# Editing a minibinder against a Nocardiopsis DUF5753 protein

The target was a DUF5753 domain-containing protein from Nocardiopsis.

Target sequence: MRAWQIEKTGSPLPPWAHDIALLEERARLIELISPHLVPGLLQCTEYMRLMMGRNLIPAADIARLVDARSRRLEALIANGLASVTAVFPAFAVDRLPTDVRREQAARLLELTDAGHVDVHLIMDEDTPIGLMGPLMMFHLREGGAISASEHNRGVIVHDEASDIGRLHHQIKAALGRSLPAAASRRFLEEVR

Starting binder: MIKNPLGEEMTEEEARIFAKAFVDFMVDRYDNSDEEAYEALTEEEKKAVEKFPKYFLHLRSLFR

Modelled complex:
């Protein structure tokens, strides 16, 4: 049995519901909370290179992965995703090396201007969800919602109404602690 | 021996095989399920991933 596979809770789910990439492809709306990083769908190519370069991945392999992930969000939008709401710390952008910071801020502004993403930055250094890794909520085109959260044992997928309600409250709380979209945009314009 | 970002010791050969397996898996995932992408790995690659499962999950988290 593979220790890294997605662990689910609640009712039986279709095979694709255990797969984040397939959840992305079936979503009408995605809500993201990232406690430390710019969410993966919103990362620019230099951000991806920086993160992978801090790991034991050779440069040629990094280039392959970055290329495969390039413009993933635009492909999802073209295939039916209406929008993304993202909440993450301002320091995830502000503390990047200057050239990477400017490119990442420019990418976020591009996505916001195109109407693809609503970005809400948290200026407080406290983690908004108190969990390691991202929290994602997928509102499916066929209706309903599935959430994924990351723990030390892997990703847990949630589809039970009580879990979805609890995780949605966490998203609302994070939004309440975040800057409004206009202020978040002004922050990104200043660090670009 | 080298240390990965989680502090786990890996031989240079293990690290090379692991890196290839991770990238091959992540690239394949856009056309295939997690299960299909994993099963497409060589036995050598599967062995490397299964020896360092926390590191595999760590790398996956960078793109979530």
């Amino acid at each position: 049995m593979r220790a890294w596979q997605i662990e689910k809770t609640g009712s039986p789910l279709p095979p694709w519901a255990h797969d984040i990439a397939l959840l992305e492809e079936r979503a009408r709306l995605i809500e993201l909370i990232s406690p430390h990083l710019v969410p993966g769908l919103l990362q620019c190519t230099e951000y991806m290179r920086l993160m992978m370069g801090r790991n034991l991945i050779p440069a040629a392999d990094i280039a392959r992965l970055v290329d495969a992930r390039s413009r993933r969000l635009e492909a999802l939008i073209a295939n039916g995703l209406a929008s993304v709401t993202a909440v993450f710390p301002a320091f995830a952008v502000d503390r990047l090396p200057t050239d990477v910071r400017r490119e990442q801020a420019a990418r976020l502004l591009e996505l916001t201007d195109a109407g693809h993403v609503d970005v809400h930055l948290i200026m407080d250094e406290d983690t908004p969800i108190g969990l390691m890794g991202p929290l994602m909520m997928f509102h499916l085109r066929e209706g309903g919602a599935i959430s994924a959260s990351e723990h030390n044992r892997g990703v847990i997928v949630h589809d039970e109404a009580s879990d979805i309600g609890r995780l949605h409250h966490q998203i609302k709380a994070a939004l309440g602690r975040s800057l409004p979209a206009a202020a978040s945009r002004r922050f990104l314009e200043e660090v670009r | 021996m080298i240390k990965n970002p989680l502090g786990e010791e890996m031989t240079e050969e293990e690290a090379r095989i692991f890196a290839k397996a991770f990238v091959d898996f992540m690239v394949d995932r856009y056309d295939n399920s997690d299960e299909e992408a994993y099963e497409a790995l060589t036995e050598e690659e599967k062995k490397a991933v299964e020896k360092f499962p926390k590191y595999f999950l760590h790398l996956r988290s960078l793109f979530r």

All structures and binding effects here, however plausible, were computed rather than measured.

## Helices 1 and 4 and the target's Asn55–Arg69 stretch

Trial 1 made the edit Tyr55→Ile in the binder's helix 4, and it ranked worse. The tyrosine had only grazed target Asn55 and Leu56, and isoleucine kept just the brush with Leu56. So small a change in contacts hardly explained the result.

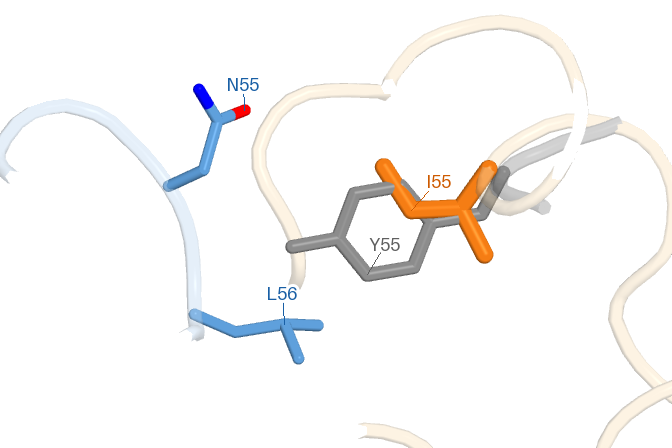
Tyr55→Ile beside target Asn55 and Leu56, with the old side chain gray, the new one orange and target residues blue. Dashes in these pictures mark polar contacts in a single prediction; only those that persist from model to model count as bonds in the text.

Trial 2 paired Val23→Arg in helix 1 with Leu62→Asn in helix 4, and ranked far worse. Val23 had rested against target Asp61, Arg64 and Leu65, while Leu62 had packed on target Met52 and hydrogen-bonded through its backbone to Gln43. The variant could not be docked with confidence. Both edits replaced hydrophobic packing groups with polar ones, so either could have been responsible.

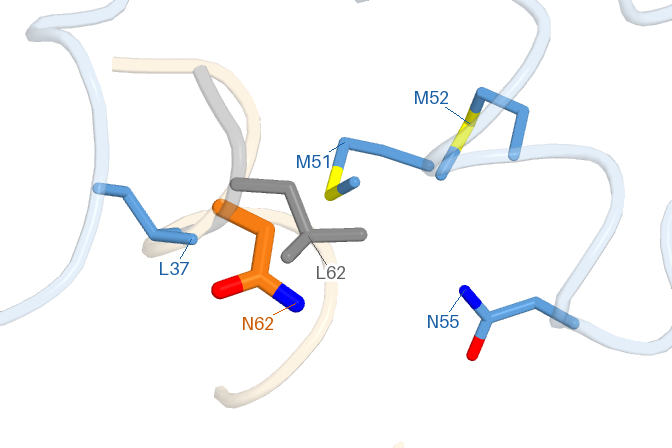
Leu62→Asn, laid onto the earlier pose, with target Leu37, Met51, Met52 and Asn55.

In trial 3, Val23→Ile with Leu57→Arg was predicted to be tolerated, leaving the ranking about level. Isoleucine kept valine's partners and also reached target Ile57. Leu57, in helix 4, had packed on target Trp4 and Gly154, whereas arginine only skimmed Ala3 and Gly154. A small gain may have offset a small loss, and the starting design remained the current lead.

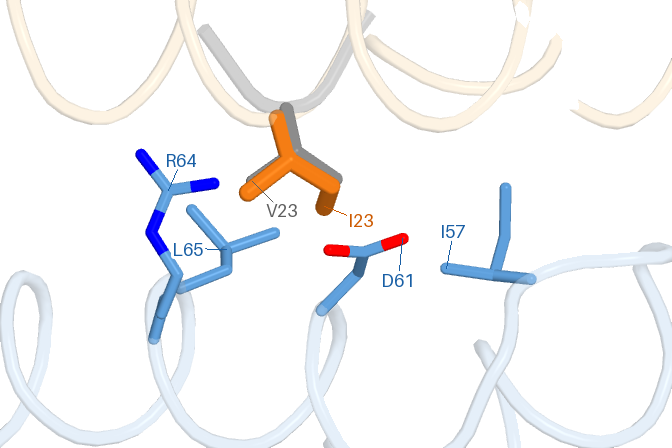
Val23→Ile among target Ile57, Asp61, Arg64 and Leu65.

Trial 4 combined Val23→Asn with Glu35→Tyr in helix 2, and was predicted to be severely damaging. No reliable pose emerged. The edits put an amide against target Leu65 and removed the carboxylate with which Glu35 had bridged to target Arg2 and hydrogen-bonded to Gln5. Their effects could not be separated, but the result fitted a preference for hydrophobic residues at binder position 23.

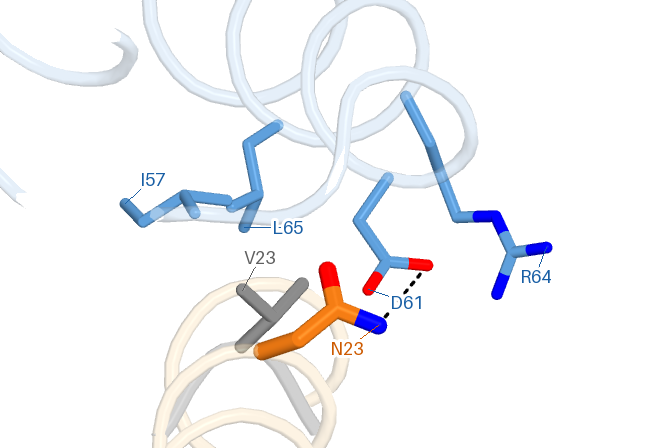
Val23→Asn with target Ile57, Asp61, Arg64 and Leu65.

Phe63→Ala, in trial 5, ranked about the same and was not kept. The ring, at the end of helix 4, had lain against target Met48, Met52, Leu65 and Arg69. Alanine made only a backbone hydrogen bond to Arg69, and binder Leu62 lost its bond to target Gln43. The contacts did not explain why giving up so much packing cost so little.

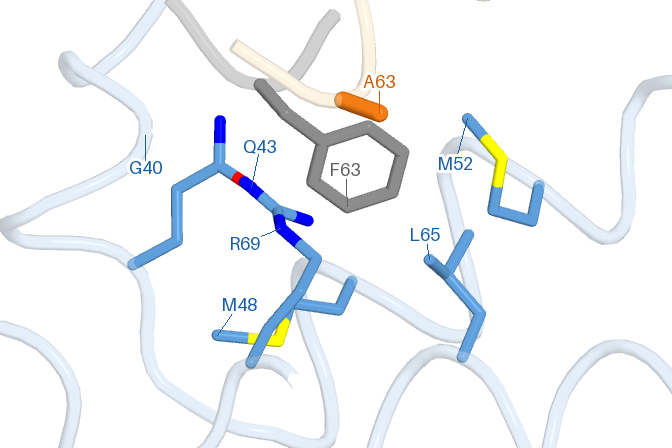
Phe63→Ala with target Gly40, Gln43, Met48, Met52, Leu65 and Arg69.

Trial 6, Ala19→Lys in helix 1, was predicted to be damaging. Alanine's methyl group had sat against target Ile57, and with lysine the binder's placement became uncertain. A long, charged side chain probably suited this close hydrophobic contact poorly.

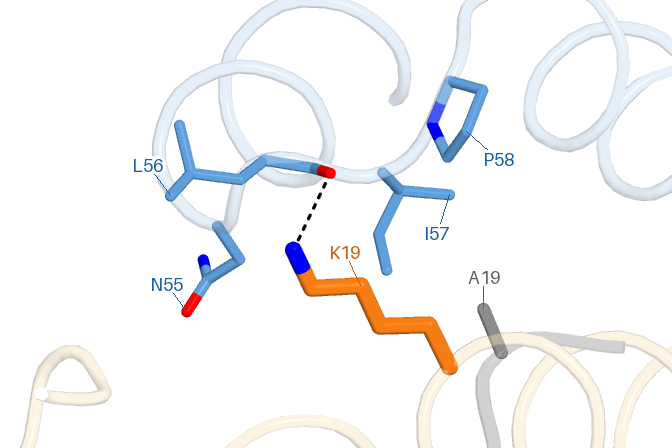
Ala19→Lys near target Asn55, Leu56, Ile57 and Pro58.

Trial 7 lengthened an acid in helix 1, Asp24→Glu, and ranked worse. Both residues formed a salt bridge with target Arg64. Binder Phe22 and Leu57 picked up packing on target Leu65 and Arg153 respectively, while binder Glu35 lost its bond to target Gln5. The extra flexibility may have been a cost, but the contacts showed no clear cause.

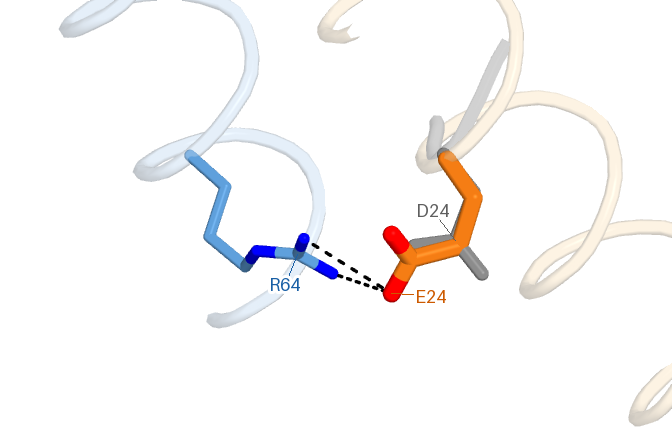
Asp24→Glu beside target Arg64.

Pro5→Leu and His58→Ala, made together in trial 8, also ranked worse. Pro5, in an early binder loop, had packed on target Asn55 and Leu56, and His58 in helix 4 had hydrogen-bonded to the same asparagine. The variant had no dependable pose, perhaps because both supports for that target loop changed at once.

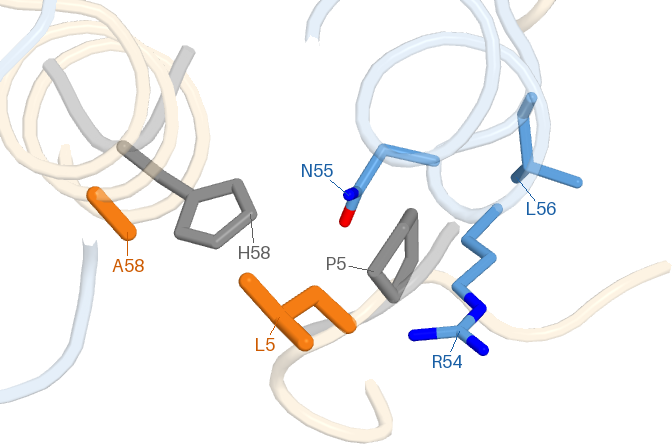
Pro5→Leu and His58→Ala around target Arg54, Asn55 and Leu56.

## The target's Glu150 strands and Arg69–Arg72 patch

Trial 9 joined Leu57→Arg to Ser61→Ala, both in helix 4, and was predicted to be tolerated, with no real change in rank. Arginine packed on target Arg153 instead of Trp4 and Gly154. Alanine settled against target Glu150, which serine had scarcely reached. With contacts elsewhere both gained and lost, this looked like an even exchange, and the starting design stayed the current lead.

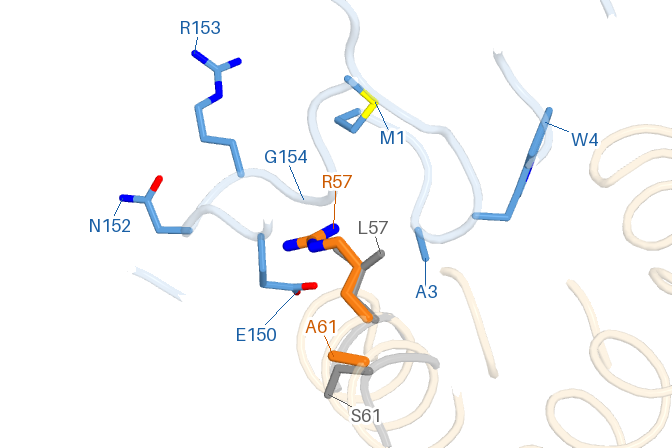
Leu57→Arg and Ser61→Ala with target Ala3, Trp4, Glu150, Arg153 and Gly154.

Trial 10 brought together Val27→Ile in helix 1 and Arg64→Ser at the binder's C-terminus. It ranked better and became the current lead. Valine had packed only on target Ala68, while the larger isoleucine also covered target Arg64 and Leu65. Serine gave up arginine's packing on target Met136 and Val155 and its salt bridge to Glu150, but lay against Glu150 and kept the backbone hydrogen bond to Gly40. Binder Arg60 took over the salt bridge. Fuller packing at position 27 was a plausible benefit, although neither edit was tested alone.

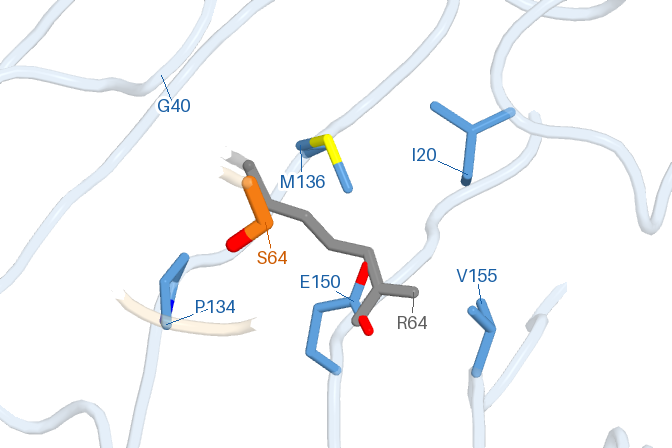
Arg64→Ser with target Gly40, Pro134, Met136, Glu150 and Val155.

In trial 11, Tyr30→Asp in helix 1 with Leu57→Phe was predicted to be advantageous, and both edits were carried forward. Tyrosine had packed on target Ala68, Arg69 and Arg72, with a hydrogen bond to Arg69. Aspartate formed salt bridges to both arginines and a backbone hydrogen bond to Arg72, a natural match for this basic patch. Leu57 had by then been packing on target Asn152, and phenylalanine extended that contact to Glu150 and Gly154. Charge pairing, broader packing or both may have outweighed the loss of binder Arg60's salt bridge.

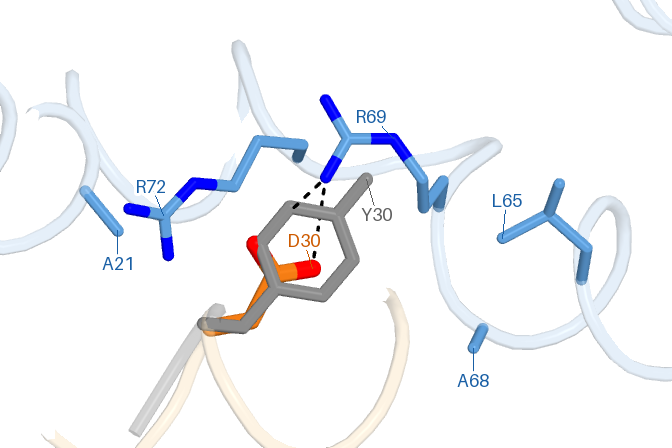
Tyr30→Asp facing target Ala21, Leu65, Ala68, Arg69 and Arg72.

## The binder's loop after helix 1 and the target's N-terminal region

Asn32→Ser, alone in trial 12, ranked better and gave the new current lead. Asparagine had made no consistent target contact, and serine merely brushed target Leu22. Nearby, binder Arg29 came to pack on target Ala21 and Ser33 on Leu22, though Asp30 drew near the like-charged target Glu24. The benefit was probably indirect, with the smaller residue letting the loop settle against the target.

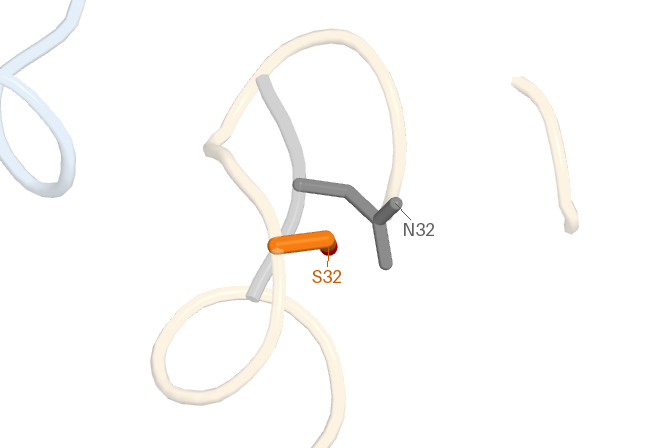
Asn32→Ser, with no target residue close enough to be drawn.

Trial 13, Ser33→Trp in that loop with Ser61→His, ranked far worse. Where Ser33 had packed on target Leu22, tryptophan reached Ile6, His18, Ile20, Leu23 and Ala148, and hydrogen-bonded to the backbones of Ala17 and His18. Histidine traded a faint contact with target Glu150 for packing on Pro134. Binder Asp30 lost its salt bridge to target Arg72, although Asp31 gained one. The two bulky residues may have forced a less favorable fit despite the added contacts.

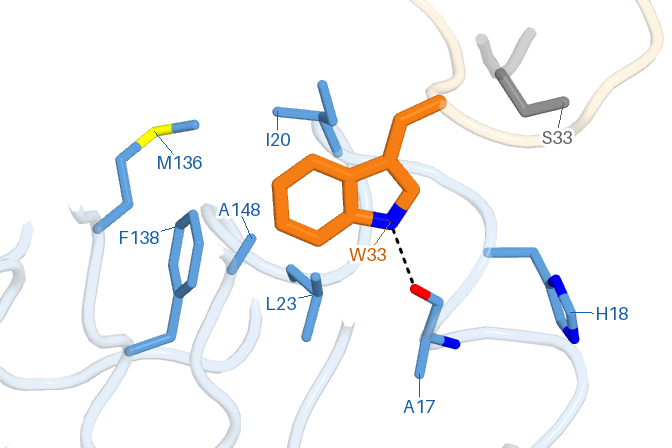
Ser33→Trp, with the old binder laid onto the new pose, among target Ala17, His18, Ile20, Leu23 and Ala148.

Pro53→Phe, in trial 14, was predicted to be strongly damaging. Proline, early in helix 4, had packed on target Ala3, and the variant yielded no trustworthy pose. A large ring may have crowded the target's N-terminus, or the helix may have depended on proline's rigid backbone.

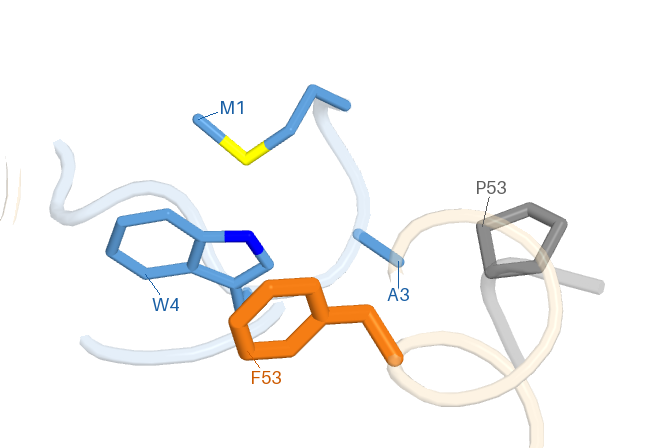
Pro53→Phe, laid onto the earlier pose, near target Met1, Ala3 and Trp4.

Trial 15, Glu50→Asn in helix 3, ranked better and was kept. Glutamate had held no lasting target contact, and asparagine only just met target Arg2. Farther away, binder Pro5, Leu59 and Leu62 gained packing on target Leu56, Ile57 and Asn55 respectively. A subtle shift in seating was possible, but the local contacts did not account for the gain.

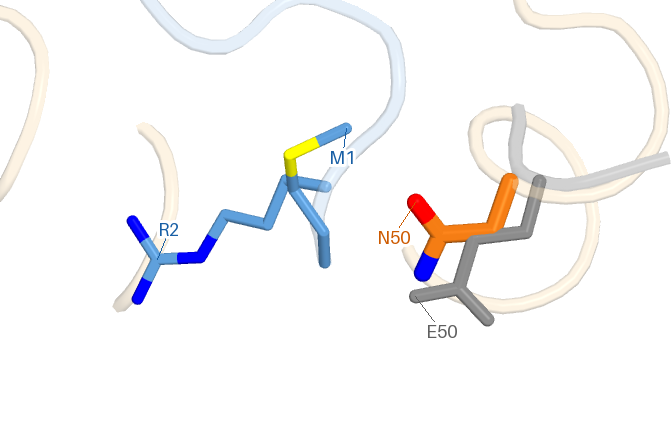
Glu50→Asn near target Met1 and Arg2.

## The interface as a whole

The best design came from trial 15 and carried Val27→Ile, Tyr30→Asp, Asn32→Ser, Glu50→Asn, Leu57→Phe and Arg64→Ser. It ranked far better than the start, and its interface was predicted with confidence.

Final binder: MIKNPLGEEMTEEEARIFAKAFVDFMIDRDDSSDEEAYEALTEEEKKAVNKFPKYFFHLRSLFS

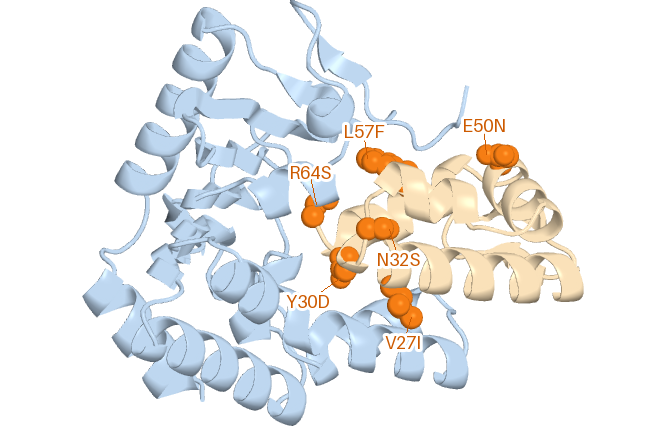
The final complex, with the target pale blue, the binder pale orange and side chains that differ from the start as orange spheres.

The predictions favored a hydrophobic face on binder helix 1: small Ala19 against target Ile57, and valine or isoleucine at 23 and isoleucine at 27 around target Leu65. Beside it, they favored acids facing arginines, with binder Asp24 at target Arg64 and Asp30 at Arg69 and Arg72. Binder Glu35 and Glu39 likewise paired with target Arg2.

In helix 4, the favored design kept Pro53 and Tyr55, laid Phe57 on the target's Glu150–Val155 strands, and held the region around target Asn55 with His58, Leu59 and Leu62, helped by binder Pro5. Phe63's ring appeared dispensable in the starting design. Small serines suited binder positions 32, 33 and 64, and asparagine suited 50. Support for positions 27, 30, 57 and 64 came only from paired edits.

The predictions argued against lysine at binder position 19, glutamate at 24, phenylalanine at 53 and isoleucine at 55. Less directly, through paired edits, they disfavored polar residues at 23 and 62, losing Glu35 or the Pro5 and His58 pair, and bulky side chains at 33 and 61.